# Editing a nanobody against a Pelomicrobium DUF72 protein

This site on a DUF72 domain-containing protein from Pelomicrobium mixes two kinds of chemistry. Its helices and loops present tryptophan, tyrosine and leucine side chains alongside aspartates and amides. A binder has to cover the greasy surface while leaving the polar groups with either water or a hydrogen-bond partner.

Target sequence: MAAAPTYRIHVGAVDWEHPQWVGSFYPEDLPAEWRLAYYNQWFDCVLVPAHRWMAAAAEELARWRADTLDRFRFVLETGPQPVPEEARARAASLGPKLGMWYPTKGGGGPRLEWLLPGEDMKQLAARLRALAGQGHETYLIGQSPDAEYLNRVVTLLELLRL

Starting nanobody (VHH): DVQLQESGGGLVQAGGSLRLSCAASGSDLSYFNVGWWRQAPGKEREFVARINSDGSITLADSVKGRFTISIDSAENTLALQMNRLKPEDTAVYYCFALGRGLYWGQGTQVTVSS

All structures and binding outcomes here are computed predictions, and none comes from an assay. Numbering is sequential along each chain and follows no antibody scheme.

In the starting model, the binder's framework residues W37 and F47 and its CDR3 residues F96 and L98 gather around target W34. CDR2 meets the target from A66 to L69, while CDR3 also reaches target D29, L30, Q41 and W42. Each mutant is made from, and compared with, the parent, meaning the best design so far.

## L98K/G99Y/R100P

The CDR3 edits L98K/G99Y/R100P are computed to be strongly unfavorable. In the parent, L98 rests against target W34, A37 and Y38, and G99 grazes target Y38 and Q41. Binder R100 lies along target Q41 and W42 and hydrogen-bonds to the Q41 backbone. The mutant has no reliable pose, so the cause is uncertain: lysine puts charge against a hydrophobic patch, tyrosine adds bulk, and proline restricts the loop while removing the arginine side chain.

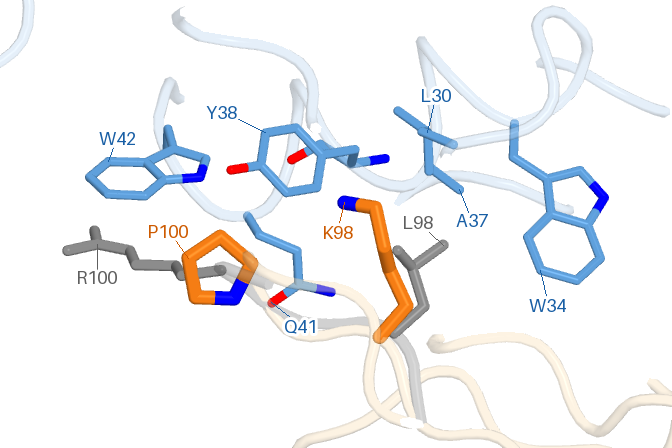
L98K/R100P laid onto the parent's pose, with old side chains in gray, new ones in orange, and target residues including W34, Y38, Q41 and W42 in blue. The close-ups each come from a single predicted structure, whose polar contacts are dashed; the discussion ignores those that don't recur across predictions.

## S56Y/F96R/G99N

With S56Y/F96R/G99N, computed binding goes down sharply. S56 in CDR2 only brushes target A66, and G99 makes similarly light contact, but F96 in CDR3 presses against target W34. The mutant cannot be placed with confidence. Trading an aromatic partner of that tryptophan for a charged one may be costly, though the other edits could contribute.

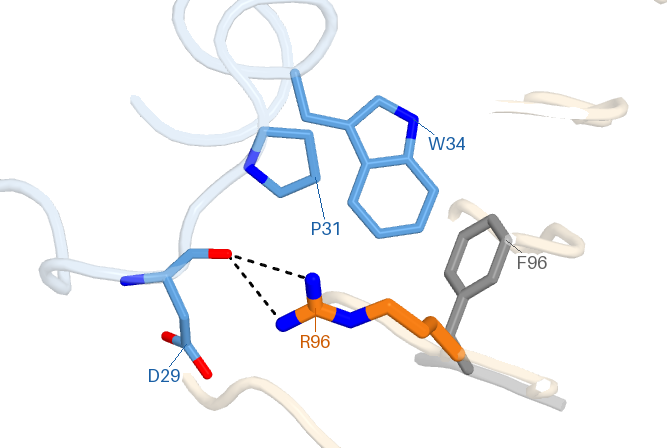
F96R beside target D29, P31 and W34.

## S53Y/D54S/R100L

S53Y/D54S/R100L is predicted to destabilize the complex greatly. The parent's S53 and D54, in CDR2, form main-chain hydrogen bonds with target A66, and S53 also bonds to the backbone of target D67. No dependable pose remains. A large ring could disturb this close approach of backbones, while leucine at CDR3 position 100 lacks arginine's reach and side-chain donors.

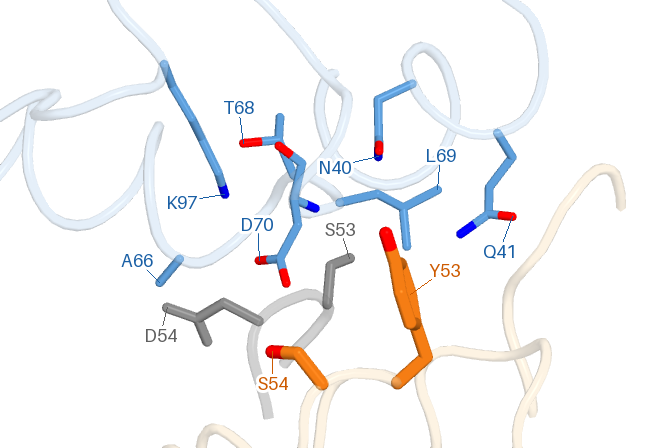
S53Y/D54S laid onto the parent's pose near target A66, T68 and L69.

## D28L/Y31L/N33A

The predicted effect of the CDR1 edits D28L/Y31L/N33A is strongly negative. Binder D28 has no persistent contact, Y31 skims target Q41, and N33 skims target A37 and Q41. Such light contacts do not explain why the binding mode becomes uncertain. Making the loop more hydrophobic might change its shape.

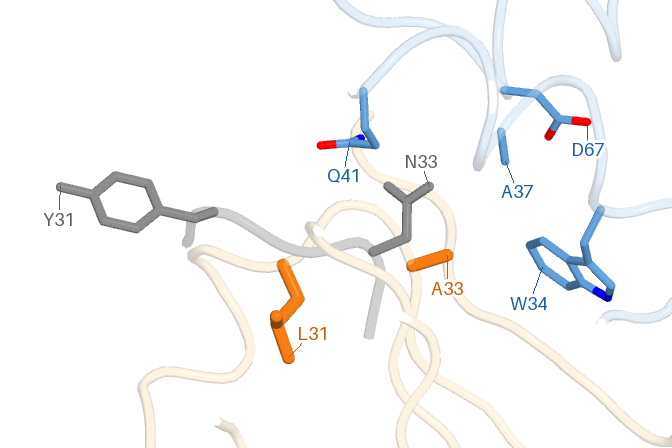
Y31L/N33A with target W34, A37, Q41 and D67.

## Y31L/D54G/G99Y

Computed binding goes far down for Y31L/D54G/G99Y, which alters every CDR. Of the replaced residues, only D54 is firmly engaged, through packing and a backbone hydrogen bond with target A66. Glycine could still make that bond but may loosen CDR2, and tyrosine may crowd CDR3. With no trustworthy pose and several edits at once, the cause stays open.

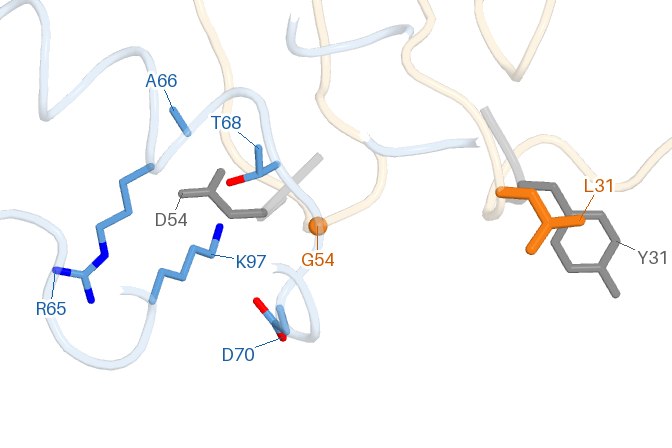
Y31L/D54G laid onto the parent's pose near target R65, A66 and T68.

## N52S

The single CDR2 edit N52S is computed to be highly unfavorable. The parent's asparagine sits against target A66, whereas the serine mutant finds no convincing placement. Both side chains are polar, so the extra length or the amide of asparagine may matter, either for that contact or for supporting the loop. The starting design is still the parent.

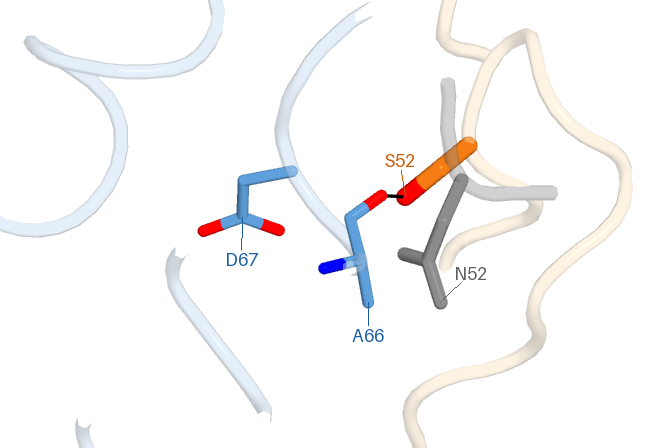
N52S next to target A66 and D67.

## L29S/N33Y/S53R

L29S/N33Y/S53R is predicted to stabilize the complex, and this mutant becomes the parent. Where N33 in CDR1 hardly reached the target, Y33 lies against target W34 and A37 and hydrogen-bonds to D67. Tyrosine seems suited to this boundary, with a ring for the nonpolar surface and a hydroxyl for the aspartate. The binder's unchanged F32 also gains contact with target A37, Q41 and D67.

In CDR2, R53 keeps contact with target L69 but gives up the serine's hydrogen bonds. Also lost are binder R50's salt bridge to target D67 and the packing of binder D54 and L98 against target A66 and W34, respectively. Binder position 29 has no lasting contact before or after. The new CDR1 packing plausibly outweighs these losses, but the gain belongs to the edits as a set.

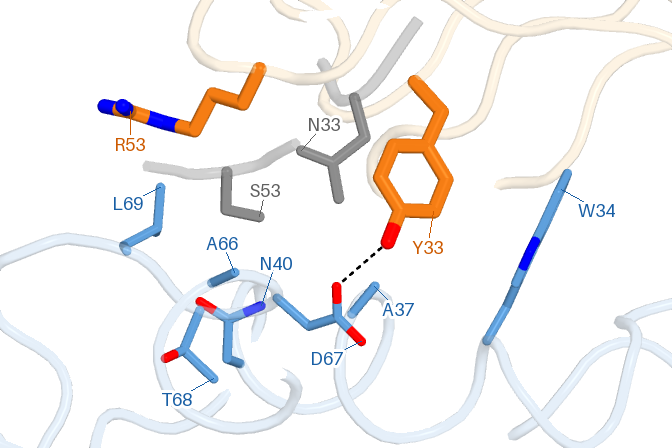
N33Y/S53R with target W34, A37, D67 and L69.

## Y31F

Y31F leaves computed binding about the same, and the edit is not kept. Neither ring makes a stable target contact from this CDR1 position, which is consistent with the hydroxyl being dispensable.

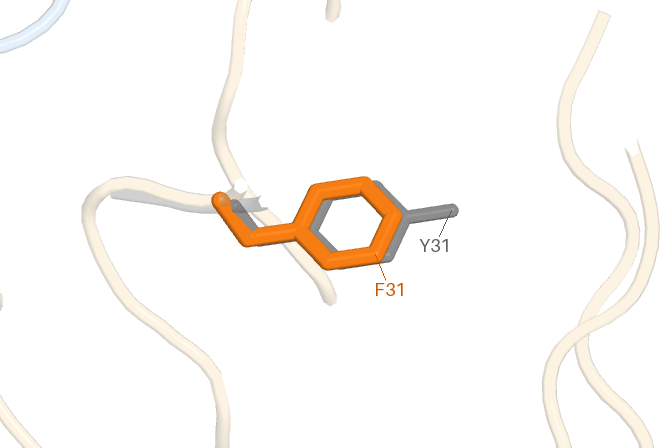
Y31F, with no target residue near enough to be drawn.

## Y33R/G99N/G101V

For Y33R/G99N/G101V, the predicted effect is large and negative. Arginine removes the CDR1 ring that covers target W34 and A37, even if it could in principle pair with target D67. In the parent's CDR3, G99 now makes a backbone hydrogen bond to target Q41, and G101 lightly touches target Y38. Adding side chains to both glycines may strain the loop, but the mutant's pose is too uncertain to tell.

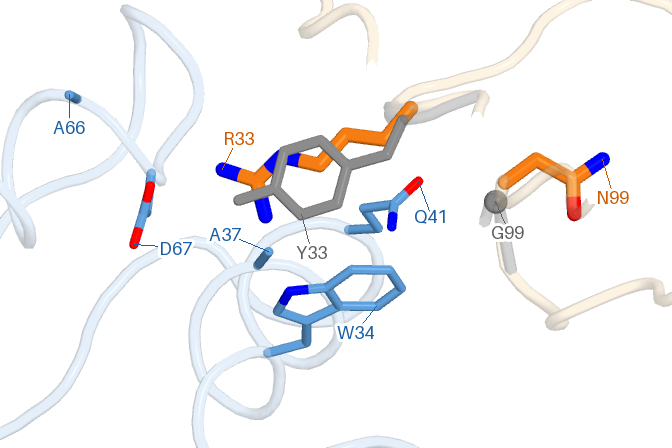
Y33R/G99N laid onto the parent's pose near target W34, A37, Q41 and D67.

## G99P

G99P is predicted to destabilize the complex severely. The parent's glycine bonds to target Q41 through its backbone, and the mutant has no well-defined binding mode. Proline lacks a backbone NH and allows only a narrow range of main-chain angles, either of which could disrupt this part of CDR3.

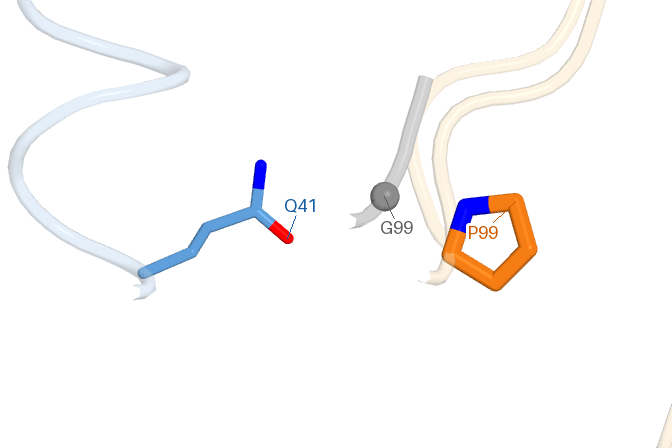
G99P laid onto the parent's pose beside target Q41.

## R100F

With R100F alone, computed binding goes down steeply. In the parent's CDR3, R100 lies against target Q41 and W42, bonds to the Q41 backbone, and uses its own backbone to bond to target Y38. Phenylalanine might seem a good neighbor for tryptophan, yet no credible pose results. The position appears to favor a long, flexible side chain that can both pack and donate hydrogen bonds.

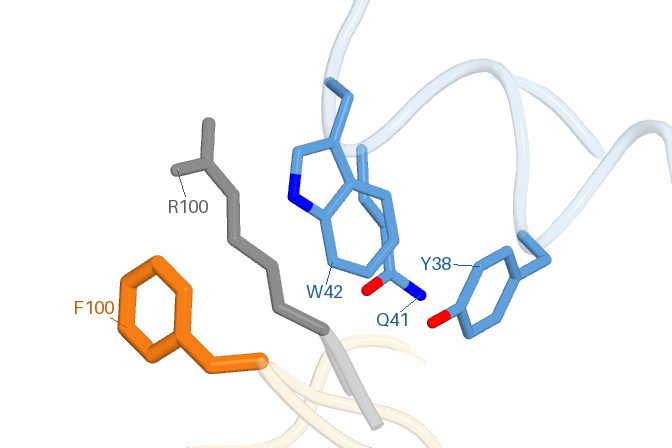
R100F with target Y38, Q41 and W42.

## D28F

D28F is computed to be strongly favorable and is carried forward in the new parent. Neither aspartate nor phenylalanine holds a steady target contact at this CDR1 position, so the contacts do not explain the gain. The edit may influence how the loop presents F32 and Y33, or it may help by removing negative charge from a binder facing a site with aspartates. Both ideas are conjecture.

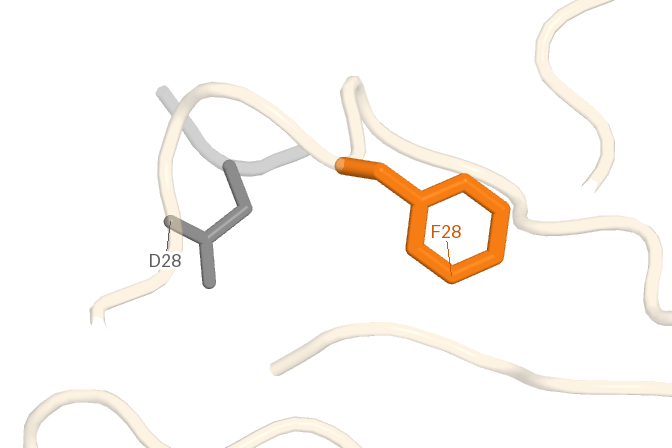
D28F, with the earlier binder laid onto the mutant's pose and no target residue close enough to be drawn.

## L102F

The predicted effect of L102F is negative. Leucine at this CDR3 position contacts target D29 and L30. Phenylalanine keeps both and extends to target P27, P31 and W34, while binder L98 gains packing against target Y38. The wider contact does not account for the poorer result. The rigid ring may fit less comfortably than leucine, which the parent keeps.

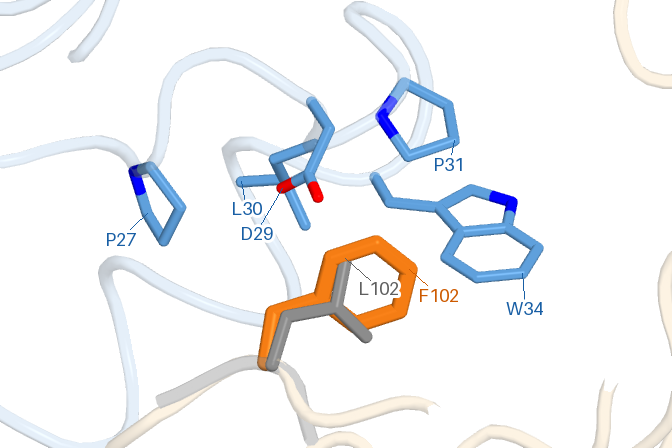
L102F among target P27, D29, L30, P31 and W34.

## Y31F/Y33A/R53S

Y31F/Y33A/R53S is computed to be very unfavorable. Alanine loses the tyrosine's packing against target W34 and A37 and its hydrogen bond to D67, while S53 only just reaches target L69. Binder R50 regains its salt bridge to target D67, but G99 loses its bond to target Q41.

Y31F again makes no lasting contact and was neutral in the previous parent, so the loss probably comes from binder position 33, position 53 or both. The restored salt bridge does not compensate.

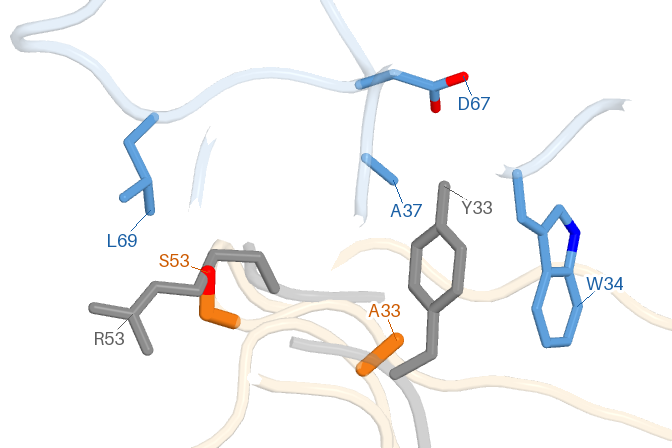
Y33A/R53S with target W34, A37, D67 and L69.

## F32V/Y33W/R50K

Computed binding goes down with F32V/Y33W/R50K. In the parent's CDR1, F32 spans target A37, Q41, D67, T68 and L69, whereas valine reaches only Q41. Binder W33 still covers target W34 and A37 but touches D67 without a hydrogen bond. In CDR2, K50 loses the arginine's faint contact with target W34, and the bond from binder G99 to target Q41 also disappears. Reduced coverage and lost hydrogen bonds are both plausible causes.

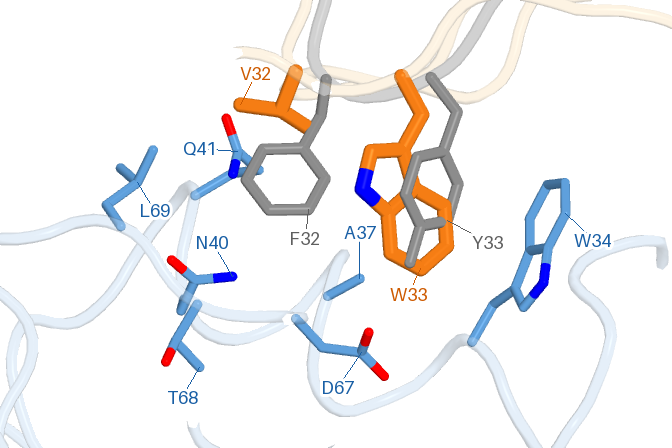
F32V/Y33W with target W34, A37, Q41, D67, T68 and L69.

## R53I/F96L/L102H

R53I/F96L/L102H is predicted to destabilize the complex by a wide margin. Each edit replaces a packing residue: R53 at target L69, F96 at target W34, and L102 at target D29 and L30. The mutant cannot be positioned reliably. Isoleucine shortens the reach of CDR2, leucine removes an aromatic face, and histidine adds polarity, and any of these might weaken the fit.

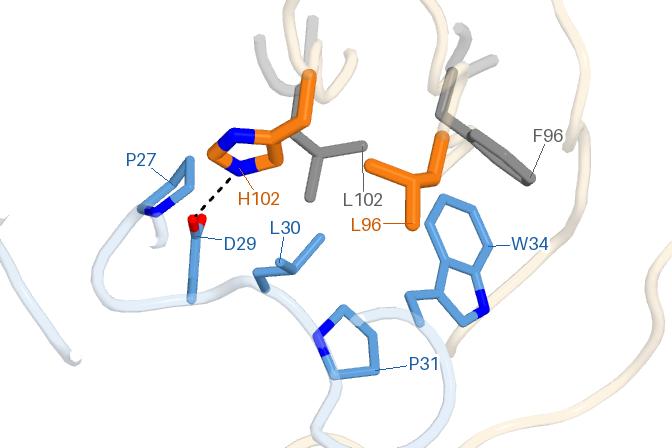
F96L/L102H near target D29, L30, P31 and W34.

## F32K/L98V/R100W

F32K/L98V/R100W has a strongly negative predicted effect. Lysine replaces the CDR1 ring that bridges target A37 and Q41 to the stretch from D67 to L69. In CDR3, valine shortens a leucine that now makes only glancing contacts, and tryptophan replaces the arginine at target Q41 and W42. No clear pose emerges. The R100F result suggests that losing the arginine could be enough, although this mutant does not isolate it.

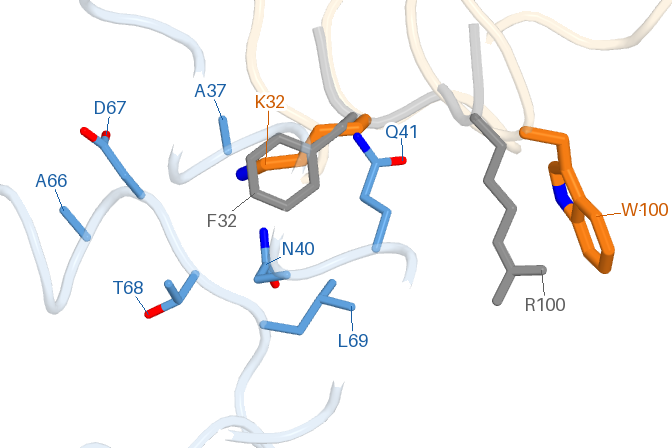
F32K/R100W laid onto the parent's pose near target A37, Q41, D67, T68 and L69.

## D28F/L29S/N33Y/S53R and the target's preferences

The best design overall carries D28F/L29S/N33Y/S53R. Its computed binding is far better than that of the starting nanobody, and its interface is predicted with confidence.

Final sequence: DVQLQESGGGLVQAGGSLRLSCAASGSFSSYFYVGWWRQAPGKEREFVARINRDGSITLADSVKGRFTISIDSAENTLALQMNRLKPEDTAVYYCFALGRGLYWGQGTQVTVSS

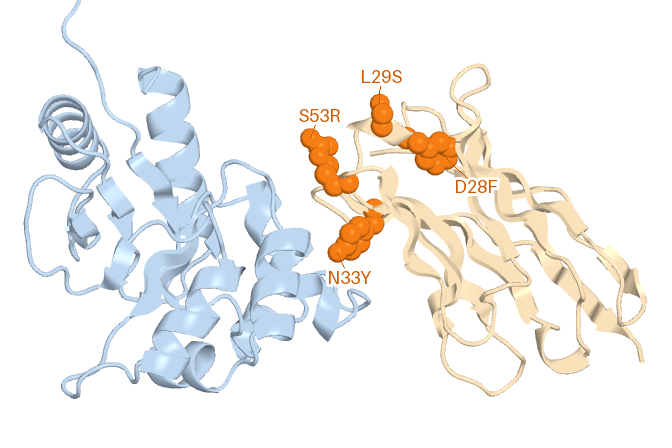
The whole final complex, with the target in pale blue, the binder in pale orange and the D28F/L29S/N33Y/S53R side chains as orange spheres.

The predictions favor a binder that surrounds target W34 with aromatic side chains, here Y33, W37, F47 and F96. Tyrosine appears to suit binder position 33 because it also hydrogen-bonds to target D67. Next to it, a broad ring at position 32 reaches from target A37 to L69, which binder R53 also touches. These preferences rest on modelled contacts and combined edits. Phenylalanine at binder position 28 is favored over aspartate on its own, despite having no steady contact.

Near target Q41 and W42, the predictions favor glycine at binder position 99 and arginine at 100, and near target A66 they favor asparagine over serine at 52. At target D29 and L30, leucine is preferred to phenylalanine at binder position 102, with framework W104 supplying a hydrogen bond to D29. The models argue against stiffening CDR3 with proline, replacing R100 with a hydrophobic residue, trading the interface rings for charged or small side chains, and adding bulk merely to touch more of the target.